The starting design was a 125-residue nanobody with no settled way of sitting on its target, 5-methylcytosine-specific restriction protein A from Rhizobiaceae. All the structures and binding effects here were computed, so they are plausible estimates and not measurements.

Target: MRGPRIAGKGAEAAFHAEMMGLYDRFSALGFRPVLLRRFVLLNGGVAAAKELVFKPGTTGLERLLDAGKPELSMEALMLRPEYQPLFSEAELKEAAQRLANATRTRSRGRLQAQPSERK

Starting nanobody: QVQLVESGGGSVQAGGSLRLSCAASGKTLYNYLVGWFRQAPGKEREGVAALHDLFGLTYYADSVKGRFTVSLDNAKNTVYLQMNSLKPEDTALYYCAAREELYRFWNNPEAYDYWGQGTQVTVSA

Backbone model:
């Protein structure tokens, strides 16, 4: 159970639904994050996110970036304003750091031309 | 380096609408956190709205939520602030700003690396 954070029950339930939806999204992309889905089913979406944000390589962020859908990542969901009250500052900073690191790495690997720079 | 140029400011009566533009050159804004800030005379600069298009994140100050909408046109590398139902208290100099890092709060002006020169919005009663 999450600590003494004051967040509406609707936000927790909505975040849980988003986390359950990630399994369907990953399945449509051709892989099965069974650990993520099981963790969410057993513990709830908020508790799962609090645990997994500190475990690199467990949330599918890089796969979502490769598929052009990074806005659906657990880390991006955590940073949405309606969900931020569910998490501590440390958890939100970690999510933001992982997004920034993943974007930096992929930008260096994907950098071929930027429309404004090539024209 | 990112260069930001705002436009679209002006005078309007209360209840009216304006759309501000922030055109960028140098780098695409798609993977930057782009923020709109405003400063009224005698007040501190405050965050109004911010957008990170790549991660689908939008942020709004409580005072503008429901009235203002931030969006990005990737083809034009331009961020917009659509301002509806304008009030006299929205009168301010509006700035566009951009940053790569996501770990600081969206409304902290010290976290932004690139700034435009501002465009004036004046809302008369």
């Amino acid at each position: 159970m999450r600590g003494p954070r004051i967040a509406g029950k609707g936000a927790e339930a909505a975040f849980h639904a988003e986390m359950m939806g990630l399994y369907d999204r990953f399945s449509a992309l051709g892989f099965r994050p069974v650990l993520l889905r099981r963790f969410v089913l057993l513990n709830g979406g908020v508790a799962a996110a609090k645990e997994l944000v500190f475990k690199p390589g467990t949330t599918g962020l890089e796969r979502l970036l490769d598929a052009g859908k990074p806005e659906l990542s657990m880390e991006a969901l955590m940073l949405r304003p309606e969900y931020q009250p569910l998490f501590s500052e440390a958890e939100l900073k970690e999510a933001a750091q992982r997004l920034a690191n993943a974007t930096r790495t992929r930008s260096r690997g994907r950098l071929q031309a930027q429309p404004s720079e090539r024209k | 380096q990112v260069q930001l140029v705002e436009s679209g400011g002006g005078s309007v009566q209360a209840g009216g609408s304006l759309r501000l533009s922030c055109a960028a050159s140098g780098k695409t804004l798609y993977n930057y956190l782009v923020g709109w800030f405003r400063q009224a005379p005698g007040k501190e600069r405050e965050g109004v709205a911010a957008l990170h298009d790549l991660f689908g994140l939008t942020y709004y100050a409580d005072s503008v939520k429901g009235r203002f909408t931030v969006s990005l046109d990737n083809a034009k590398n331009t961020v917009y602030l659509q301002m509806n139902s304008l009030k006299p208290e929205d009168t301010a100099l509006y700035y566009c700003a951009a940053r790569e890092e996501l770990y600081r709060f969206w409304n902290n002006p010290e976290a932004y690396d690139y700034w435009g020169q501002g465009t004036q919005v004046t809302v008369s009663a």

Residues are numbered sequentially along each chain, not by an antibody scheme. Each round edited the best design so far, called the parent.

## Round 1: CDR1 and CDR2

With Lys27→His + Leu57→Met, the predicted interaction with the target suffered. CDR1 lost a positive charge, and CDR2 traded a branched hydrophobic side chain for a more flexible one. Neither parent nor variant could be placed reliably, so there were no contacts to explain the loss. The starting design remained the parent.

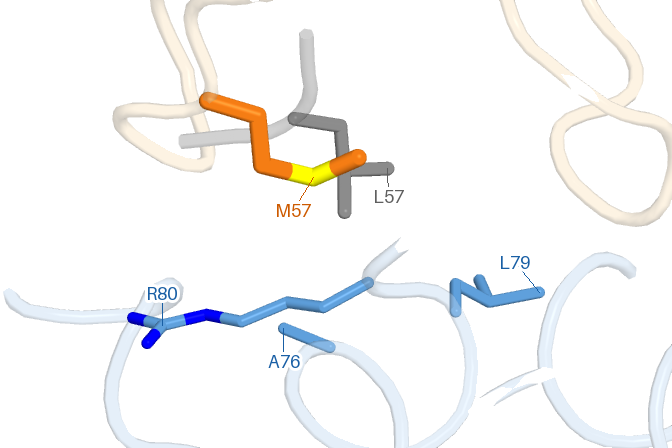
Leu57→Met with target Ala76, Leu79 and Arg80, showing the old side chain in gray, the new one in orange and the target's residues in blue. Only one of the repeated predictions is pictured each time, with dashes for its possible hydrogen bonds; the text follows the consensus of the predictions, so the two can differ.

## Round 2: CDR2 and CDR3

Swapping in Leu54→Val + Glu101→Gln gave a weaker predicted binder. The first edit shortened a hydrophobic side chain in CDR2, and the second neutralized an acid in CDR3. The nanobody's position was still uncertain, leaving the cause open, and both edits were dropped.

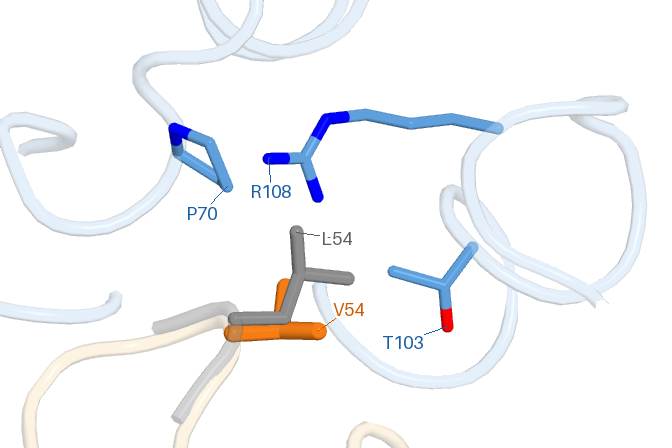
Leu54→Val with target Pro70, Thr103 and Arg108.

## Round 3: CDR1 and CDR3

My read on Tyr30→Asn + Glu101→Asp was a probable gain in predicted affinity. The nanobody now took up a definite position, although neither Asn30 in CDR1 nor Asp101 in CDR3 held a contact with the target. Removing an aromatic ring, or shortening the acid while keeping its charge, may have helped the loops present other residues. The pair went forward together.

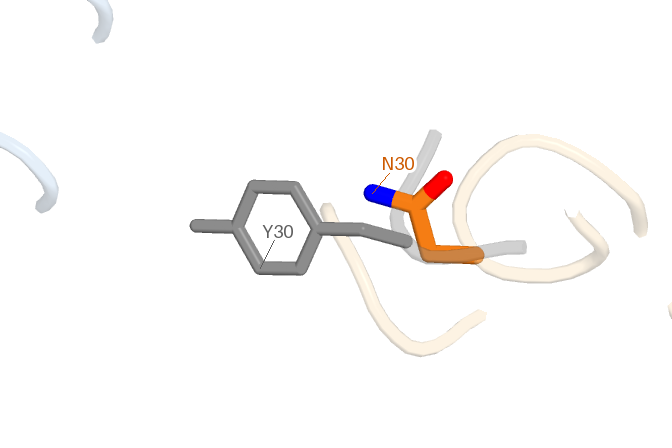
Tyr30→Asn, with no target residue near enough to draw.

## Round 4: Two edits in CDR3

For Phe105→Gly + Asn108→Arg, the computed affinity improved. The binder's Phe105 had only grazed target Gly3, and the glycine made no lasting contact. Binder position 108 had no regular partner before or after.

The nanobody did shift on the target. Losing a bulky ring and freeing the backbone may have let it settle better, but the new arginine could also have contributed. Both edits were kept.

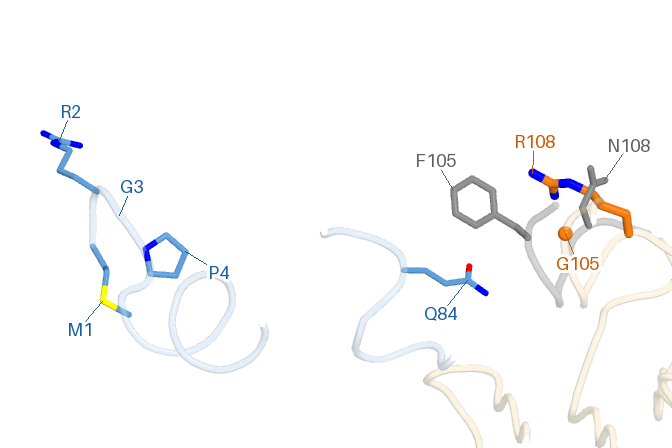
Phe105→Gly + Asn108→Arg with target Met1, Arg2, Gly3, Pro4 and Gln84.

## Round 5: Neighbours in CDR2

With Phe55→Gly + Gly56→Glu, modelled affinity fell far below the parent's. The binder's Phe55 had nestled against target Pro70, Ala76, Leu99 and Thr103, a largely nonpolar patch of helical residues well suited to an aromatic ring. Next to it, Gly56 had brushed target Glu71.

The variant had no dependable placement. Glycine presumably left the patch uncovered, while the new glutamate may have been crowded or repelled by Glu71. Either could account for the loss, and the parent stayed.

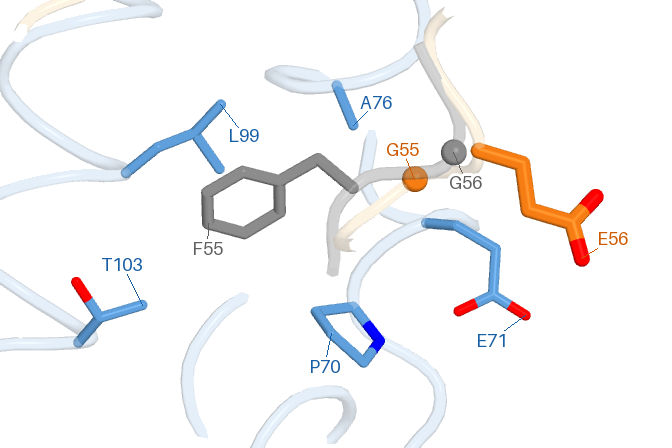
Phe55→Gly + Gly56→Glu, overlaid on the parent's pose, with target Pro70, Glu71, Ala76, Leu99 and Thr103.

## Round 6: CDR1 and CDR3

Predicted binding after Asn31→Leu + Tyr103→Lys was sharply reduced. In the parent, Asn31 of CDR1 had hydrogen-bonded to target Thr103, and the binder's own Tyr103, in CDR3, had rested against target Lys93. The variant no longer docked in a definite way.

A leucine side chain cannot make that hydrogen bond, and lysine would put a positive charge beside another where a ring had been. Both were plausible costs that this round could not separate. Neither edit was kept.

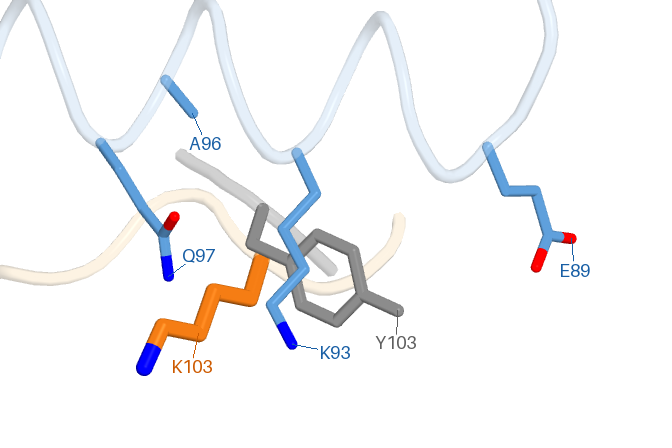
Tyr103→Lys, overlaid on the parent's pose, with target Glu89, Lys93, Ala96 and Gln97.

## Round 7: Two aromatic residues

The modelled interaction suffered badly with Phe55→Ala + Tyr103→Phe. Again the nanobody lost its defined seat. Alanine offered only a methyl group to the target patch around Pro70 and Leu99, while phenylalanine retained the ring that had met target Lys93 and gave up only its hydroxyl.

I suspected the edit at position 55 more, since it was the larger change and echoed round 5, but neither was tested alone. The parent was retained.

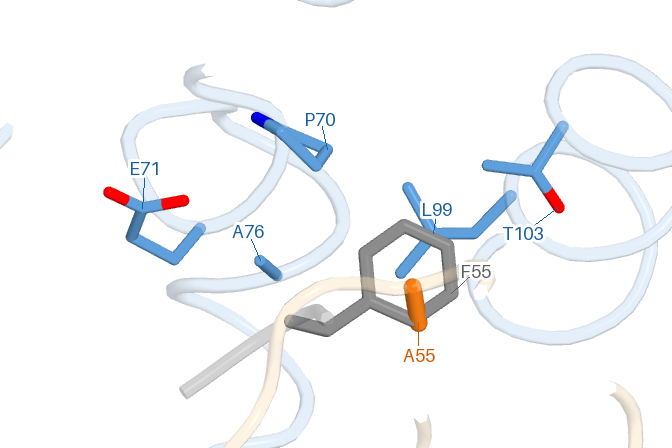
Phe55→Ala with target Pro70, Glu71, Ala76, Leu99 and Thr103.

## Round 8: A methyl group in CDR1

With Thr28→Ser swapped in, the nanobody was predicted to bind much like the parent. Neither residue engaged the target consistently, so removing a methyl group while keeping the hydroxyl apparently disturbed little. Thr28 stayed.

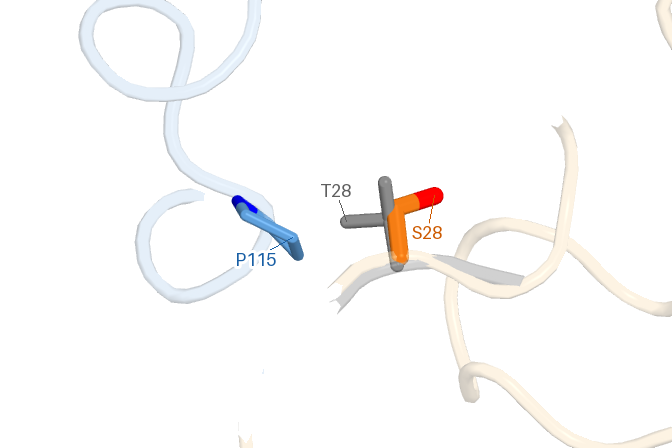
Thr28→Ser, with the parent overlaid on the variant's pose and target Pro115 drawn.

## Round 9: The CDR2 backbone

I read Gly56→Pro as probably a large loss in predicted affinity. The binder's Gly56 had made only glancing contact with target Glu71, yet replacing it was enough to leave the complex ill-defined.

Glycine can adopt backbone angles that proline's ring forbids, and it takes up very little room. I inferred that CDR2 needed that freedom or that space beside Phe55, which would also fit the result with glutamate in round 5. The edit was discarded.

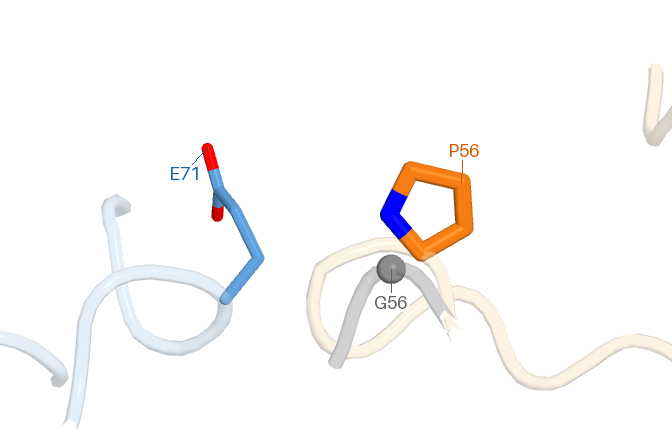
Gly56→Pro, overlaid on the parent's pose, with target Glu71.

## Round 10: Charges in CDR2 and CDR3

For Thr58→Arg + Asp113→Lys, the expected affinity improved. In CDR2, Arg58 skimmed target Pro81 just as threonine had, and position 113 in CDR3 stayed out of the interface, so the contacts did not explain the gain.

Both edits made the nanobody more positive, which might have suited acidic target residues such as Glu71 and Glu89 from a distance. That was only a guess, since the site also has basic residues. Both joined the parent.

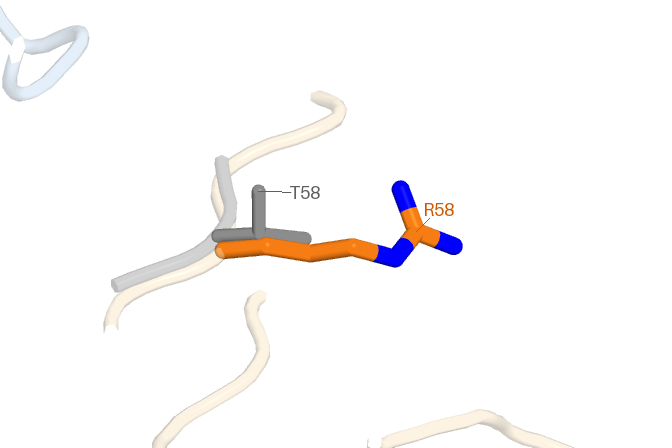
Thr58→Arg, with no target residue within drawing range.

## Round 11: CDR2 and CDR3

For Leu57→Trp + Tyr103→Asp, computed affinity fell steeply relative to the parent. The binder's Leu57 had lain against target Leu79 and the adjoining loop residue Arg80, and its Tyr103 against target Lys93. No trustworthy arrangement emerged for the variant.

Tryptophan may have been too bulky for the leucine's place. Aspartate could in principle pair with a lysine, but it lacks tyrosine's broad surface and would lie near target Glu89. The blame could not be divided, and both edits were dropped.

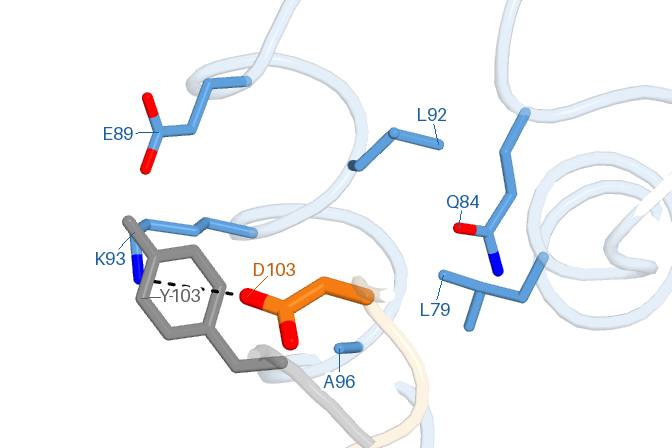
Tyr103→Asp with target Leu79, Gln84, Glu89, Leu92, Lys93 and Ala96.

## Round 12: Two leucines

After Leu54→Arg + Leu102→Lys, binding was predicted to be greatly reduced. Leu54 in CDR2 had leaned on target Pro70, and Leu102 in CDR3 on target Leu79 and Ala96. With both leucines replaced, the nanobody could not be placed with any certainty.

Burying a charge against nonpolar side chains strips away its water without supplying a partner, and that was the likely penalty at one or both sites. The parent stood.

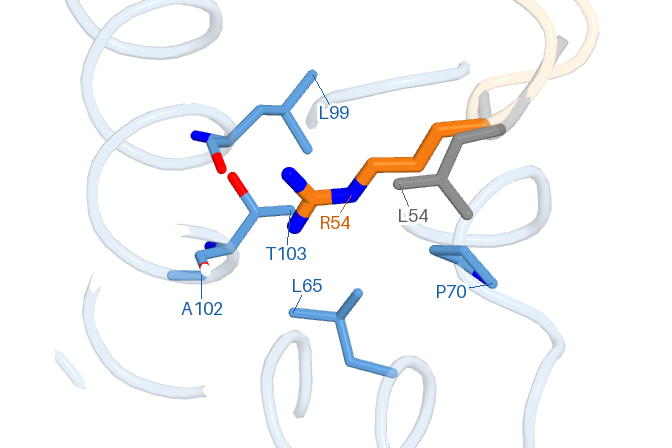
Leu54→Arg, overlaid on the parent's pose, with target Leu65, Pro70, Leu99, Ala102 and Thr103.

## Round 13: The CDR3 backbone

The predicted interaction benefited from Arg104→Pro. Neither arginine nor proline held on to the target, but contacts changed elsewhere. The binder's neighbouring Tyr103 gained a hydrogen bond to target Glu89, while its Asn31 lost the one to target Thr103.

Proline restricts the backbone and may have steadied CDR3 in a shape that pointed the tyrosine toward the acid. The Asn31 bond was evidently dispensable in this setting. Pro104 was carried forward.

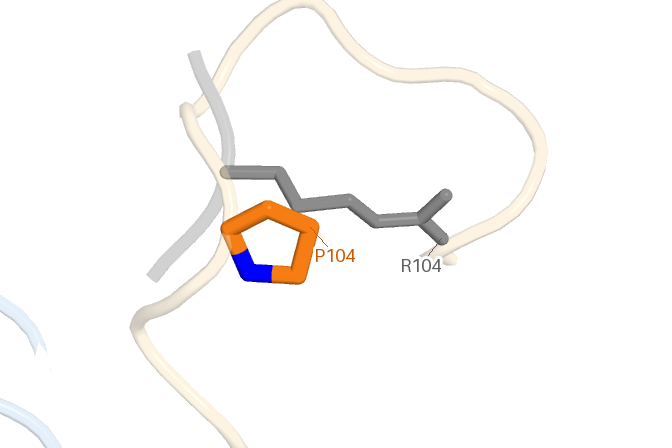
Arg104→Pro, with no target residue close enough to show.

## Round 14: Two edits in CDR2

Swapping in Leu54→Asn + Tyr59→Phe left a weaker binder in the prediction. Where Leu54 had sat against target Pro70, the polar Asn54 only brushed Pro70 and Glu71. Phe59 kept the ring's contact with target Pro81 but, lacking a hydroxyl, lost the hydrogen bond to the backbone of target Leu79. The binder's Phe55 also came away from target Thr103.

CDR2 seemed to have loosened at both edited sites, so neither edit could be singled out. Both were set aside.

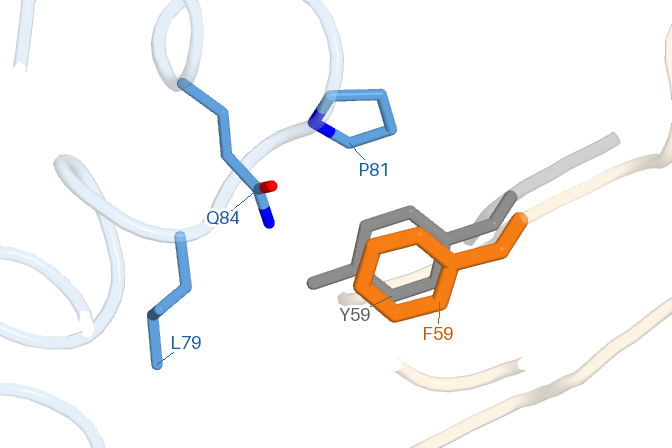
Tyr59→Phe with target Leu79, Pro81 and Gln84.

## Round 15: A shorter side chain in CDR3

My read on Leu102→Val was probably no real difference in predicted affinity. By now the binder's Leu102 reached target Leu79, Ala96 and Leu99, whereas valine reached only Ala96. Next door, Tyr103 picked up contacts with target Leu79 and Leu92 and gave up its hydrogen bond to Glu89.

The tyrosine's new packing may have offset what was lost. With no clear gain, Leu102 stayed.

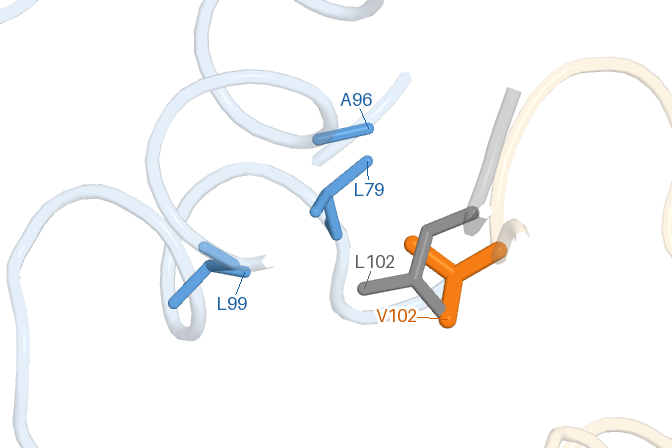
Leu102→Val with target Leu79, Ala96 and Leu99.

## The resulting design

The best design was the one from round 13: QVQLVESGGGSVQAGGSLRLSCAASGKTLNNYLVGWFRQAPGKEREGVAALHDLFGLRYYADSVKGRFTVSLDNAKNTVYLQMNSLKPEDTALYYCAAREDLYPGWNRPEAYKYWGQGTQVTVSA

It carried Tyr30→Asn + Thr58→Arg + Glu101→Asp + Arg104→Pro + Phe105→Gly + Asn108→Arg + Asp113→Lys. It had a well-defined modelled interface and was predicted to bind far better than the starting nanobody.

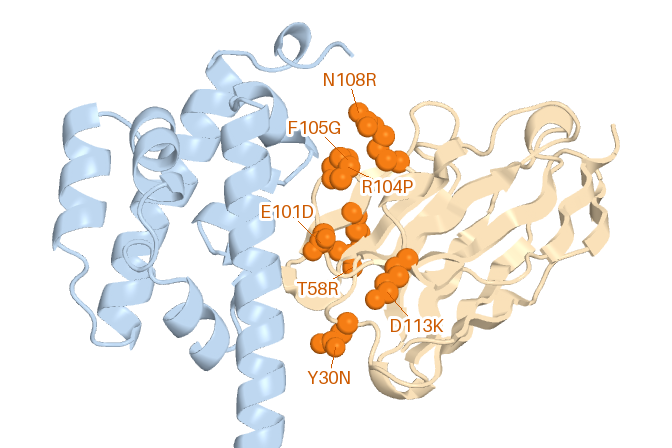
The whole final complex, with the target in pale blue, the binder in pale orange and side chains that differ from the start as orange spheres.

## What this target wants

The predictions favored hydrophobic and aromatic side chains from CDR2 and CDR3, spread over a mostly helical site. In CDR2, that meant Leu54 on target Pro70; the Phe55 ring against target Pro70, Ala76, Leu99 and Thr103; and Leu57 along target Leu79 and Arg80. Tyr59 supplied a ring for target Pro81 and a hydroxyl for the Leu79 backbone. In CDR3, Leu102 covered target Leu79, Ala96 and Leu99, though valine served about as well, and Tyr103 lay against target Lys93 while hydrogen-bonding to Glu89.

The predictions disfavored proline in place of the binder's Gly56. They also went against variants that removed the Phe55 ring, put polar or charged groups on the contacting leucines, enlarged Leu57 or replaced either contacting tyrosine, although those edits always came in pairs.

All the main contact residues were present from the start. The predictions favored keeping them and editing the surrounding loop positions, where changes in shape, flexibility or charge probably helped present them to the target.